# A minibinder interface on a Toprim domain-containing protein

The target was a Toprim domain-containing protein from Pseudomonadota.

Target sequence: MVAKVTDARTASSLTLQITELSPTGEKLRRRLLAGYPKRGGVIRLWPDDAVTQGLAIGEGIETSLSVAHIFQPAWAAVDAGNLAALPVLPGIEALVIFADNDPAGINAARASARRWRDAERNVRIVAPRRHNDFNDVITEERTDAAA

Starting binder sequence: MSKEELAKRFENIRKIYKEANKGKSKKLFIFAYIEHHLALLDYFRIIGDTPENKKKVEEFEKKLKEVEELFNKGKISPKEAFLRLFEIKLIIFR

A model of the two together, with the target as the first chain:
């Protein structure tokens, strides 16, 4: 799987994220195209055709894809470092951060949220349970009532 | 409502978003955003049948109807309607 990394402010191309999969579809490795910096980059998972003052961002592409049909536009931050450094974007009044549910992910989300809140933007951090009924409808039925 | 009917409904909503963007109309955008929430509400009713999820869907519906009424009567601005509608989506993830 190949995802284009673009500058968060300008949408200029920066690099590619390459996810290598096994024959069974298991994620083997994630890497960036060598010689091209990732700093300030995001992966745009949804065209910006719809005018909105809101943005959803996950740390990784998998988390962001799981919520993209509910929250649009949806981006991925590439990694925790880029999530923590996400610049405050003009025209975005509301940000939701779908943090990975681990200490590095939560800390990155808090760093970004502090910056955006200091700029008087509405910010929410969501660290969803491993699976949520509303996130998994395409690949399987409801499976997490016990979770 | 079938998945095919929902998909057509979402496609029509995307057309309204595009029109709102082209004309730079905040009011038309909020109309599309409300229609999008109504479509999501029907989607969530299909998949959210546990008691916990039904409670979330009921809260989503109640708050959505409140915002729709206030906006349609001109009692809240497009910016305020947007922020309230954005917060309503978060109910599903609680």
């Amino acid at each position: 799987m190949v995802a284009k990394v673009t500058d968060a402010r300008t949408a200029s191309s920066l690099t590619l994220q390459i996810t290598e999969l096994s024959p069974t579809g298991e994620k083997l490795r994630r890497r960036l195209l060598a010689g091209y910096p990732k700093r300030g980059g995001v992966i745009r998972l949804w065209p910006d055709d719809a005018v909105t003052q809101g943005l959803a961002i996950g740390e990784g592409i998998e988390t962001s894809l799981s919520v993209a049909h509910i929250f649009q536009p949806a981006w991925a931050a590439v990694d925790a470092g880029n999530l923590a450094a996400l610049p405050v974007l003009p025209g975005i009044e509301a940000l939701v951060i779908f943090a990975d549910n681990d200490p590095a992910g939560i800390n990155a989300a808090r760093a970004s949220a502090r910056r955006w809140r200091d700029a008087e933007r509405n910010v929410r951090i969501v660290a969803p349970r491993r699976h949520n009924d509303f996130n998994d409808v395409i690949t399987e039925e409801r499976t997490d009532a016990a979770a | 409502m079938s998945k095919e009917e929902l998909a057509k409904r979402f496609e029509n909503i995307r057309k309204i978003y595009k029109e709102a963007n082209k004309g730079k109309s905040k009011k038309l955008f909020i109309f599309a955003y409300i229609e999008h929430h109504l479509a999501l509400l029907d989607y969530f009713r299909i998949i959210g049948d546990t008691p916990e999820n039904k409670k979330k869907v009921e809260e989503f519906e109640k708050k959505l109807k409140e915002v729709e009424e206030l906006f349609n009567k001109g009692k809240i601005s497009p910016k305020e309607a947007f922020l309230r509608l954005f917060e309503i989506k978060l109910i599903i993830f609680r």

All structures and effects on binding were computed by a prediction model, and none was measured.

## Helix 4 and the surrounding contacts

The first design introduced N53D, K79R and F86G into the binder. Asn53 in helix 3 had no stable partner; in helix 4, Lys79 grazed the target's Gln53 and Glu93, while Phe86 covered its Gly54, Phe71, Ala94, Leu95 and Val96. Predicted affinity fell sharply, and no reliable complex emerged. Glycine probably emptied a hydrophobic site and loosened the helix, although its effect was not isolated.

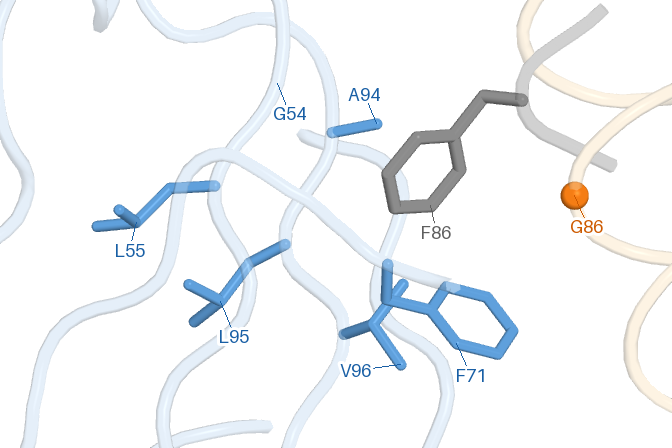
F86G near the target's Phe71 and Val96, with the old side chain gray, the new one orange and target residues blue. Throughout, dashed lines are the polar contacts of just the one model drawn; the text follows the consensus of the predictions, so the two can differ.

L90Y replaced a helix 4 leucine lying against the target's Phe71, Val96 and Arg124. This design was a poorer predicted binder than the starting sequence. Its placement was uncertain, but tyrosine may have been too bulky for the site.

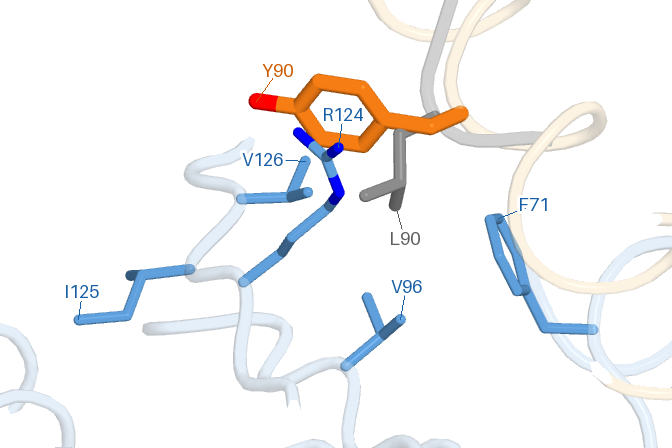
L90Y with the target's Phe71, Val96 and Arg124.

In helix 2, F29Y added a hydroxyl to a ring resting on the target's Thr52. Predicted affinity was essentially unchanged. Tyrosine only brushed Thr52, suggesting that this contact mattered little.

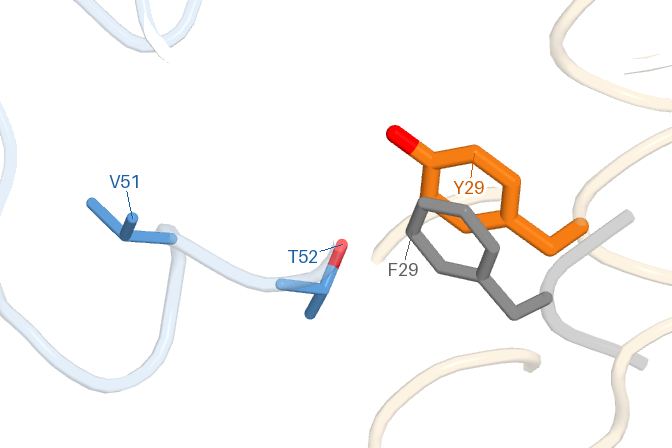
F29Y beside the target's Val51 and Thr52.

F86L and E87Q altered both the ring over the target's Phe71 and Val96 and the neighboring salt bridge to its Arg124. The pair underperformed in silico and could not be docked with confidence. Leucine offers less surface and glutamine lacks the charge, so either could have contributed.

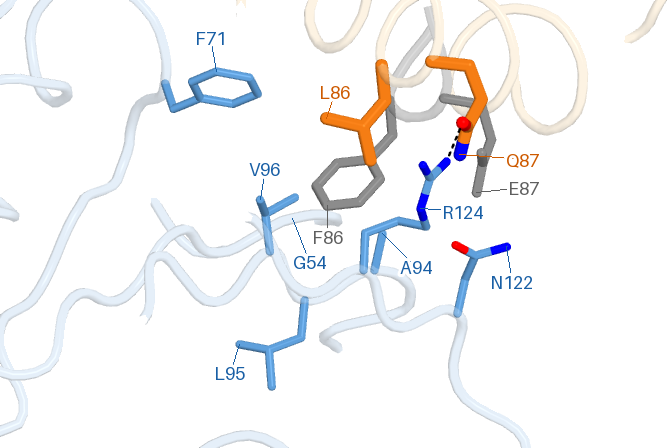
F86L and E87Q near the target's Phe71, Val96 and Arg124.

The next design combined F44P and I47F in helix 2 with E52Q in helix 3. Phe44 had touched the target's Ile70, Ile47 had no regular partner, and Glu52 had paired with the target's Arg129. Predicted affinity decreased. The binder shifted, and none of the new residues held a contact. Proline may have distorted the helix, compounding the loss of the salt bridge.

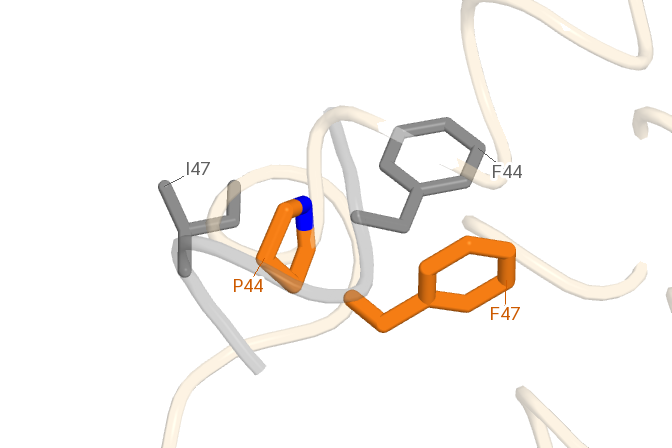
I47F and F44P, with the old binder overlaid on the new pose and no target residue close enough to draw.

G48P, in a loop, and V67L, in helix 3, changed binder residues without lasting contacts. They accompanied F93V in helix 4, where phenylalanine nestled among the target's Val67, Ile70, Phe71, Phe98 and Val126. The combination was expected to hurt severely and gave no dependable pose. Valine probably underfilled this pocket, though the proline could also have strained the loop.

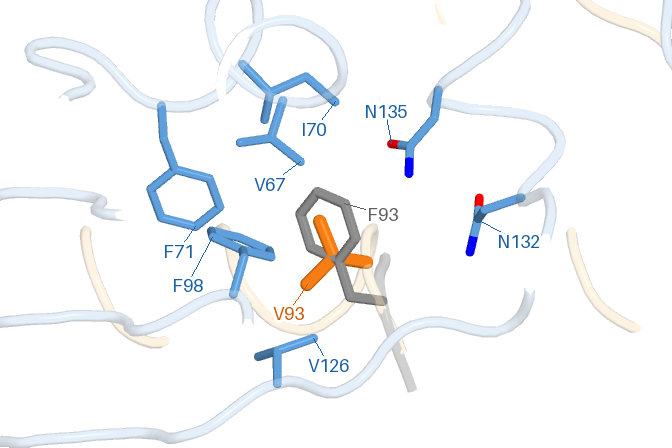
F93V overlaid on the earlier pose, among the target's Val67, Ile70, Phe71, Phe98 and Val126.

K18V removed a helix 1 salt bridge to the target's Asp49, while F86L again replaced the ring over its Phe71 and Val96. The design performed about as well in silico as the starting sequence, which remained the current lead. Val18 scarcely reached Asp49, and Leu86 still met Phe71 and Val96. Leucine thus seemed tolerable, pointing to E87Q as the likelier cause of the earlier decline.

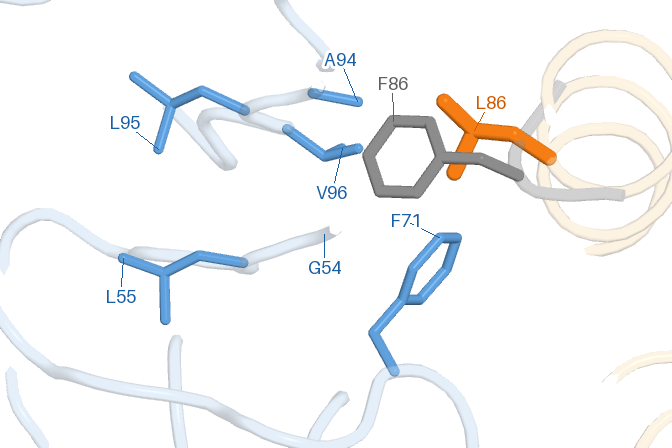
F86L against the target's Phe71, Ala94 and Val96.

## Helix 3 and the pocket at the target's Phe98

N53S shortened a helix 3 residue that had no consistent contact. Predicted affinity rose, and this design became the current lead. Ser53 hydrogen-bonded to the target's Asp133 and packed against its Phe134. The small side chain probably allowed a closer approach to this loop.

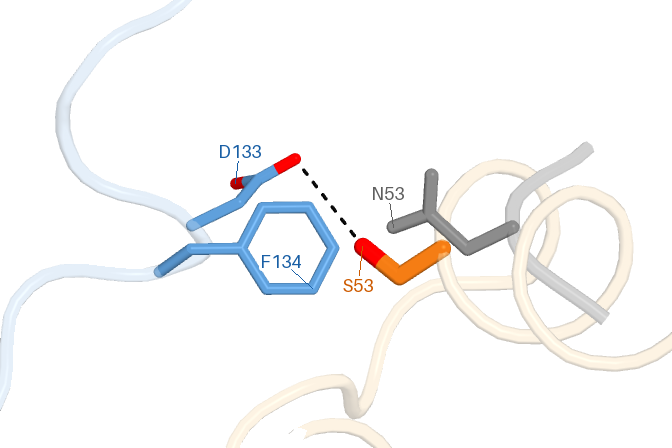
N53S with the target's Asp133 and Phe134.

F93L, made alone, replaced the ring touching the target's Val67, Ile70, Phe71 and Phe98. It was a far poorer predicted binder than the current lead. Leucine reached only Phe71 and Phe98, and the binder's Ile47 left the target's Phe134. Hydrophobicity alone was evidently insufficient; the pocket seemed to require a large, flat side chain.

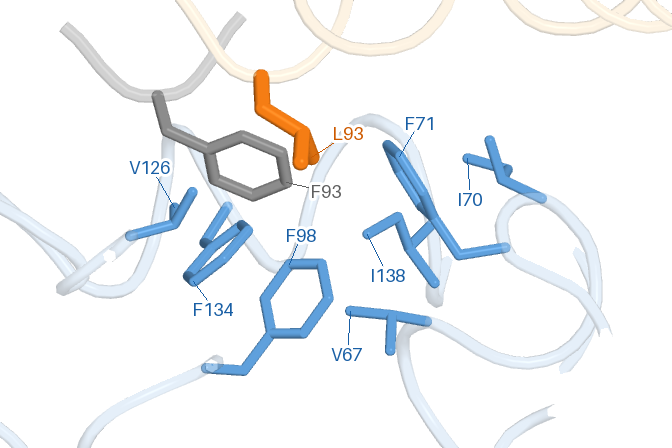
F93L among the target's Val67, Ile70, Phe71 and Phe98.

## The faces of helices 2 and 4

Y43H in helix 2 was combined with P78F and F86W in helix 4. Tyr43 and Pro78 had no steady partners in the current lead, whereas Phe86 covered the target patch around Phe71 and Val96. The design outperformed in silico, and all three mutations were retained. His43 met the target's Val137, Phe78 met its Gln53, and Trp86 reached its Leu55 in place of Leu95. Broader packing plausibly helped, but the credit could not be divided.

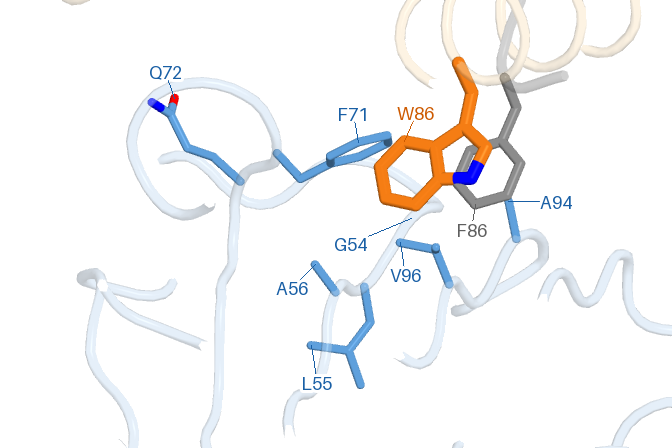
F86W over the target's Gly54, Leu55, Phe71, Ala94 and Val96.

Y33R and H37N changed helix 2 positions that lacked persistent contacts. Predicted affinity increased, and both were carried forward. Arg33 hydrogen-bonded to the backbone of the target's Gln72, while Asn37 stayed free. The binder's His36 also engaged the target's His69 backbone and Ile70, and Phe44 moved from Ile70 to Val137. These backbone hydrogen bonds may have secured the helix.

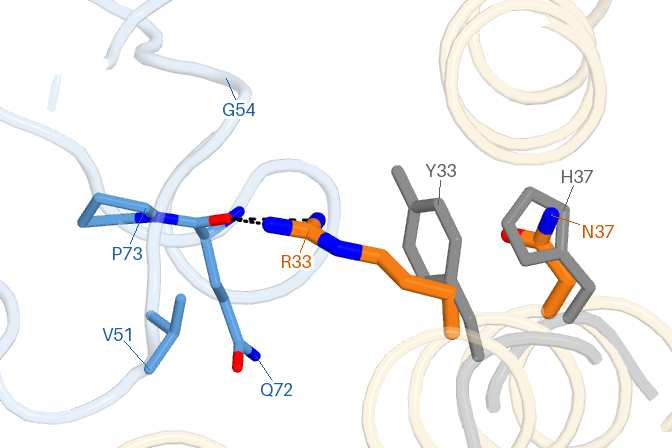
Y33R and H37N near the target's Gln72 and Pro73.

In helix 4, L83Q replaced a leucine touching the target's Asn122, and F93I replaced the ring in its Phe98 pocket. Predicted affinity dropped steeply, leaving no credible pose. Isoleucine probably shared the shortcoming of leucine and valine at position 93, although L83Q may have added to the loss.

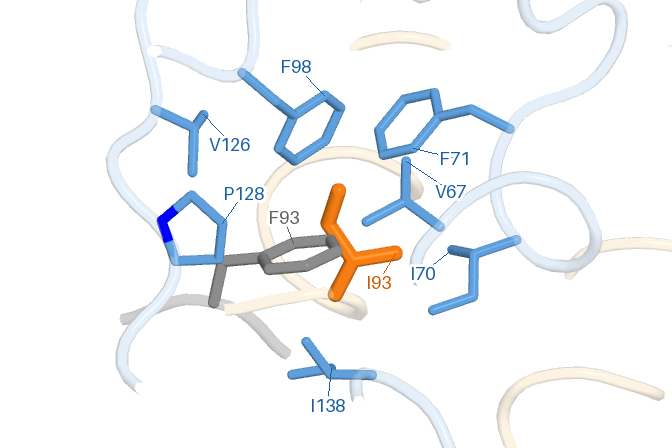
F93I overlaid on the earlier pose, near the target's Phe71, Phe98 and Val126.

F44N and F82L removed rings from helices 2 and 4. Phe44 had lain against the target's Phe134 and Val137, and Phe82 against its Gln53, Gly54 and Ala94. This design underperformed greatly in silico. The binder moved, Asn44 met the target's His69, Leu82 kept only Gln53, and the backbone hydrogen bonds made by Arg33 and His36 disappeared. One or both rings probably held the helices in register.

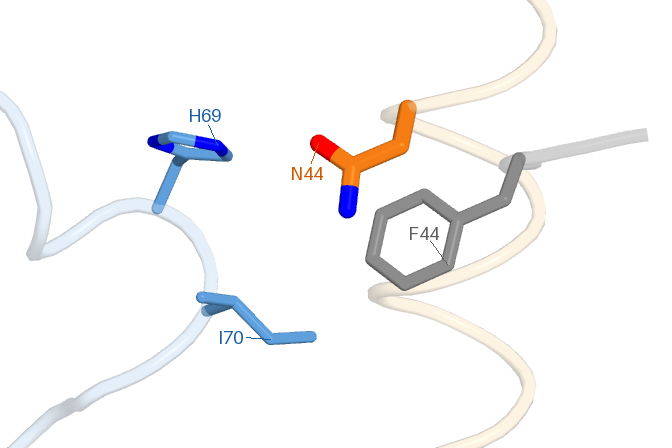
F44N near the target's His69 and Ile70, with the old binder overlaid on the new pose.

## The rim and the surface around the target's Ile70

D42E in helix 2 and F71Y in helix 3 altered binder residues with no sustained target contact. The result was a better predicted binder and became the current lead. Neither new residue engaged the target, although the binder's Asn21 gained a hydrogen bond to the target's Thr52 and Phe44 regained its Ile70. Any benefit was presumably indirect, and the contacts did not explain how it arose.

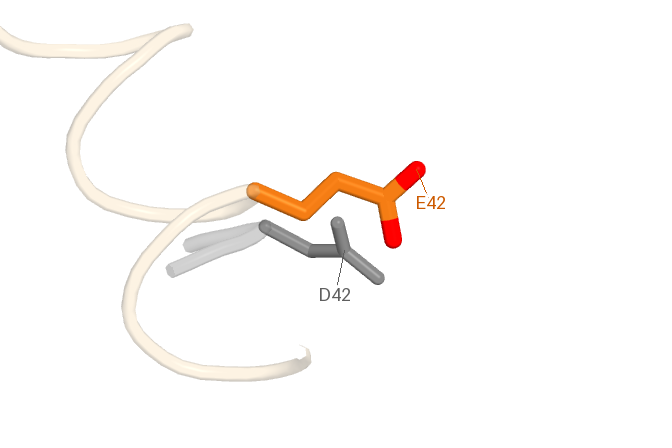
D42E, with no target residue close enough to draw.

K89W replaced a helix 4 lysine that lay along the target's Ile70 and Phe71 and hydrogen-bonded to the Ile70 backbone. Predicted affinity decreased drastically. Tryptophan kept the packing but lost the hydrogen bond, and the binder shifted, parting Phe44 and Ile47 from the target's Phe134 and Thr50 from its Asp133. Lysine's slender chain and terminal donor apparently suited this site better than a rigid ring.

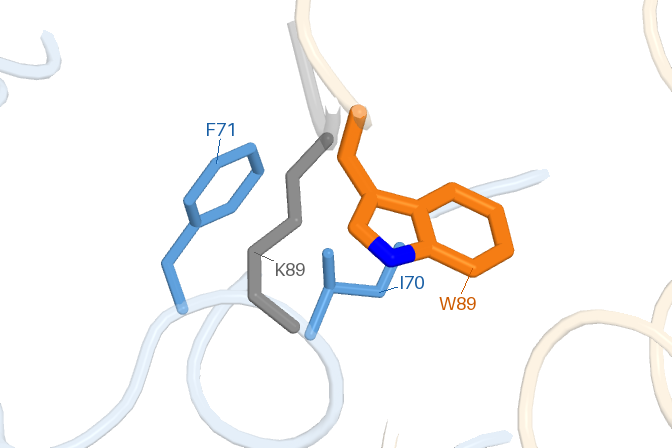
K89W beside the target's Ile70 and Phe71.

L40A trimmed a helix 2 residue resting on the target's Ile70, while F93E changed the occupant of its Phe98 pocket. These mutations were expected to hurt heavily, and the binder found no well-defined position. Burying a carboxylate among nonpolar residues was probably costly, and alanine may have weakened the packing further.

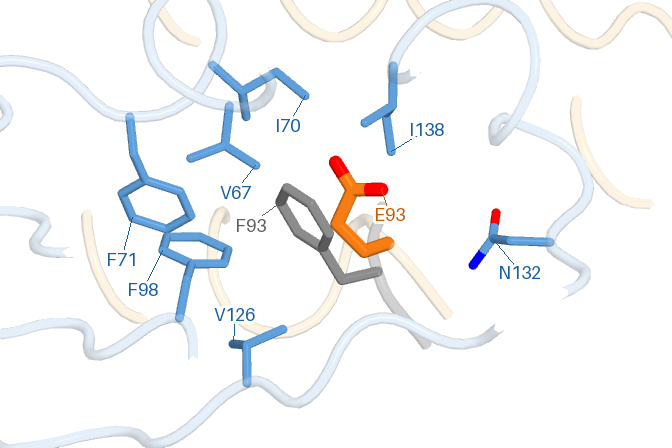
F93E overlaid on the earlier pose, among the target's Ile70, Phe71, Phe98 and Val126.

F29L and H43K changed helix 2 residues touching the target's Gln53 and Val137, respectively. Predicted affinity fell relative to the current lead. Leu29 moved to the target's Thr52, which lost its hydrogen bond with the binder's Asn21. Lys43 traded Val137 for a hydrogen bond to the target's His69 and a salt bridge to its Glu141. These polar contacts, likely exposed to water, apparently did not repay the losses.

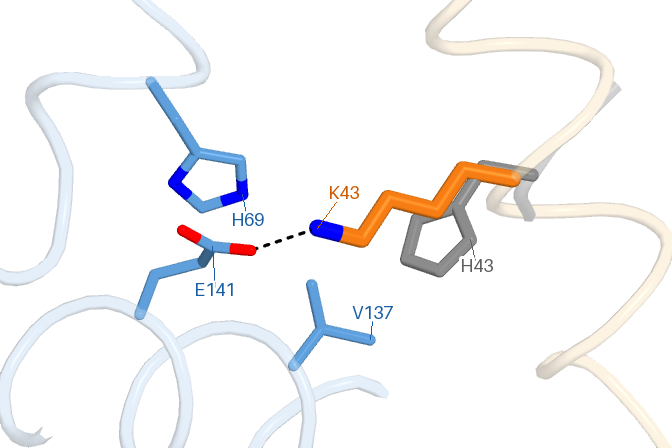
H43K with the target's His69, Val137 and Glu141.

## Requirements of the site

The best design carried Y33R, H37N, D42E, Y43H, N53S, F71Y, P78F and F86W. It was a far better predicted binder than the starting sequence, with a confidently modelled interface.

Best design: MSKEELAKRFENIRKIYKEANKGKSKKLFIFARIEHNLALLEHFRIIGDTPESKKKVEEFEKKLKEVEELYNKGKISFKEAFLRLWEIKLIIFR

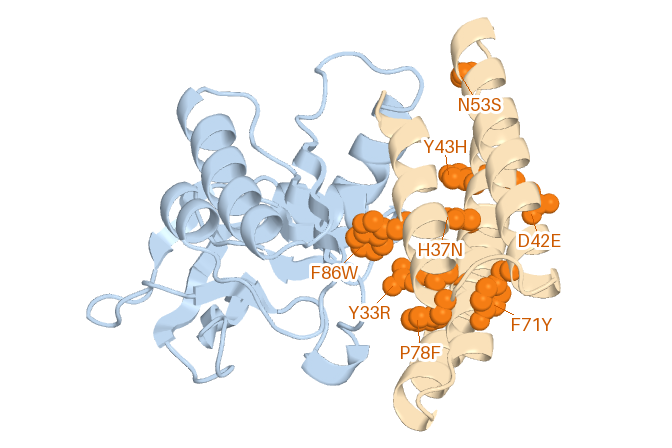
The final complex, with the target pale blue, the binder pale orange and side chains that differ from the start as orange spheres.

The predictions favored a hydrophobic core on binder helix 4. Position 93 called for phenylalanine in the pocket lined by the target's Val67, Ile70, Phe71, Phe98 and Val126. Position 86 suited a large nonpolar residue, with tryptophan in the best design and leucine tolerated. Leu90 and Lys89 were best left in place, as probably was Glu87, opposite the target's Arg124.

Around this core, the predictions favored a small serine at binder position 53, facing the target's Asp133 and Phe134. With less certainty, since they were changed in groups, they also favored rings at 43, 44, 78 and 82 and an arginine at 33 to reach the target's backbone. They argued against aliphatic or charged residues at 93 and bulky aromatics at 89 or 90, and more tentatively against glycine or proline within the contacting helices.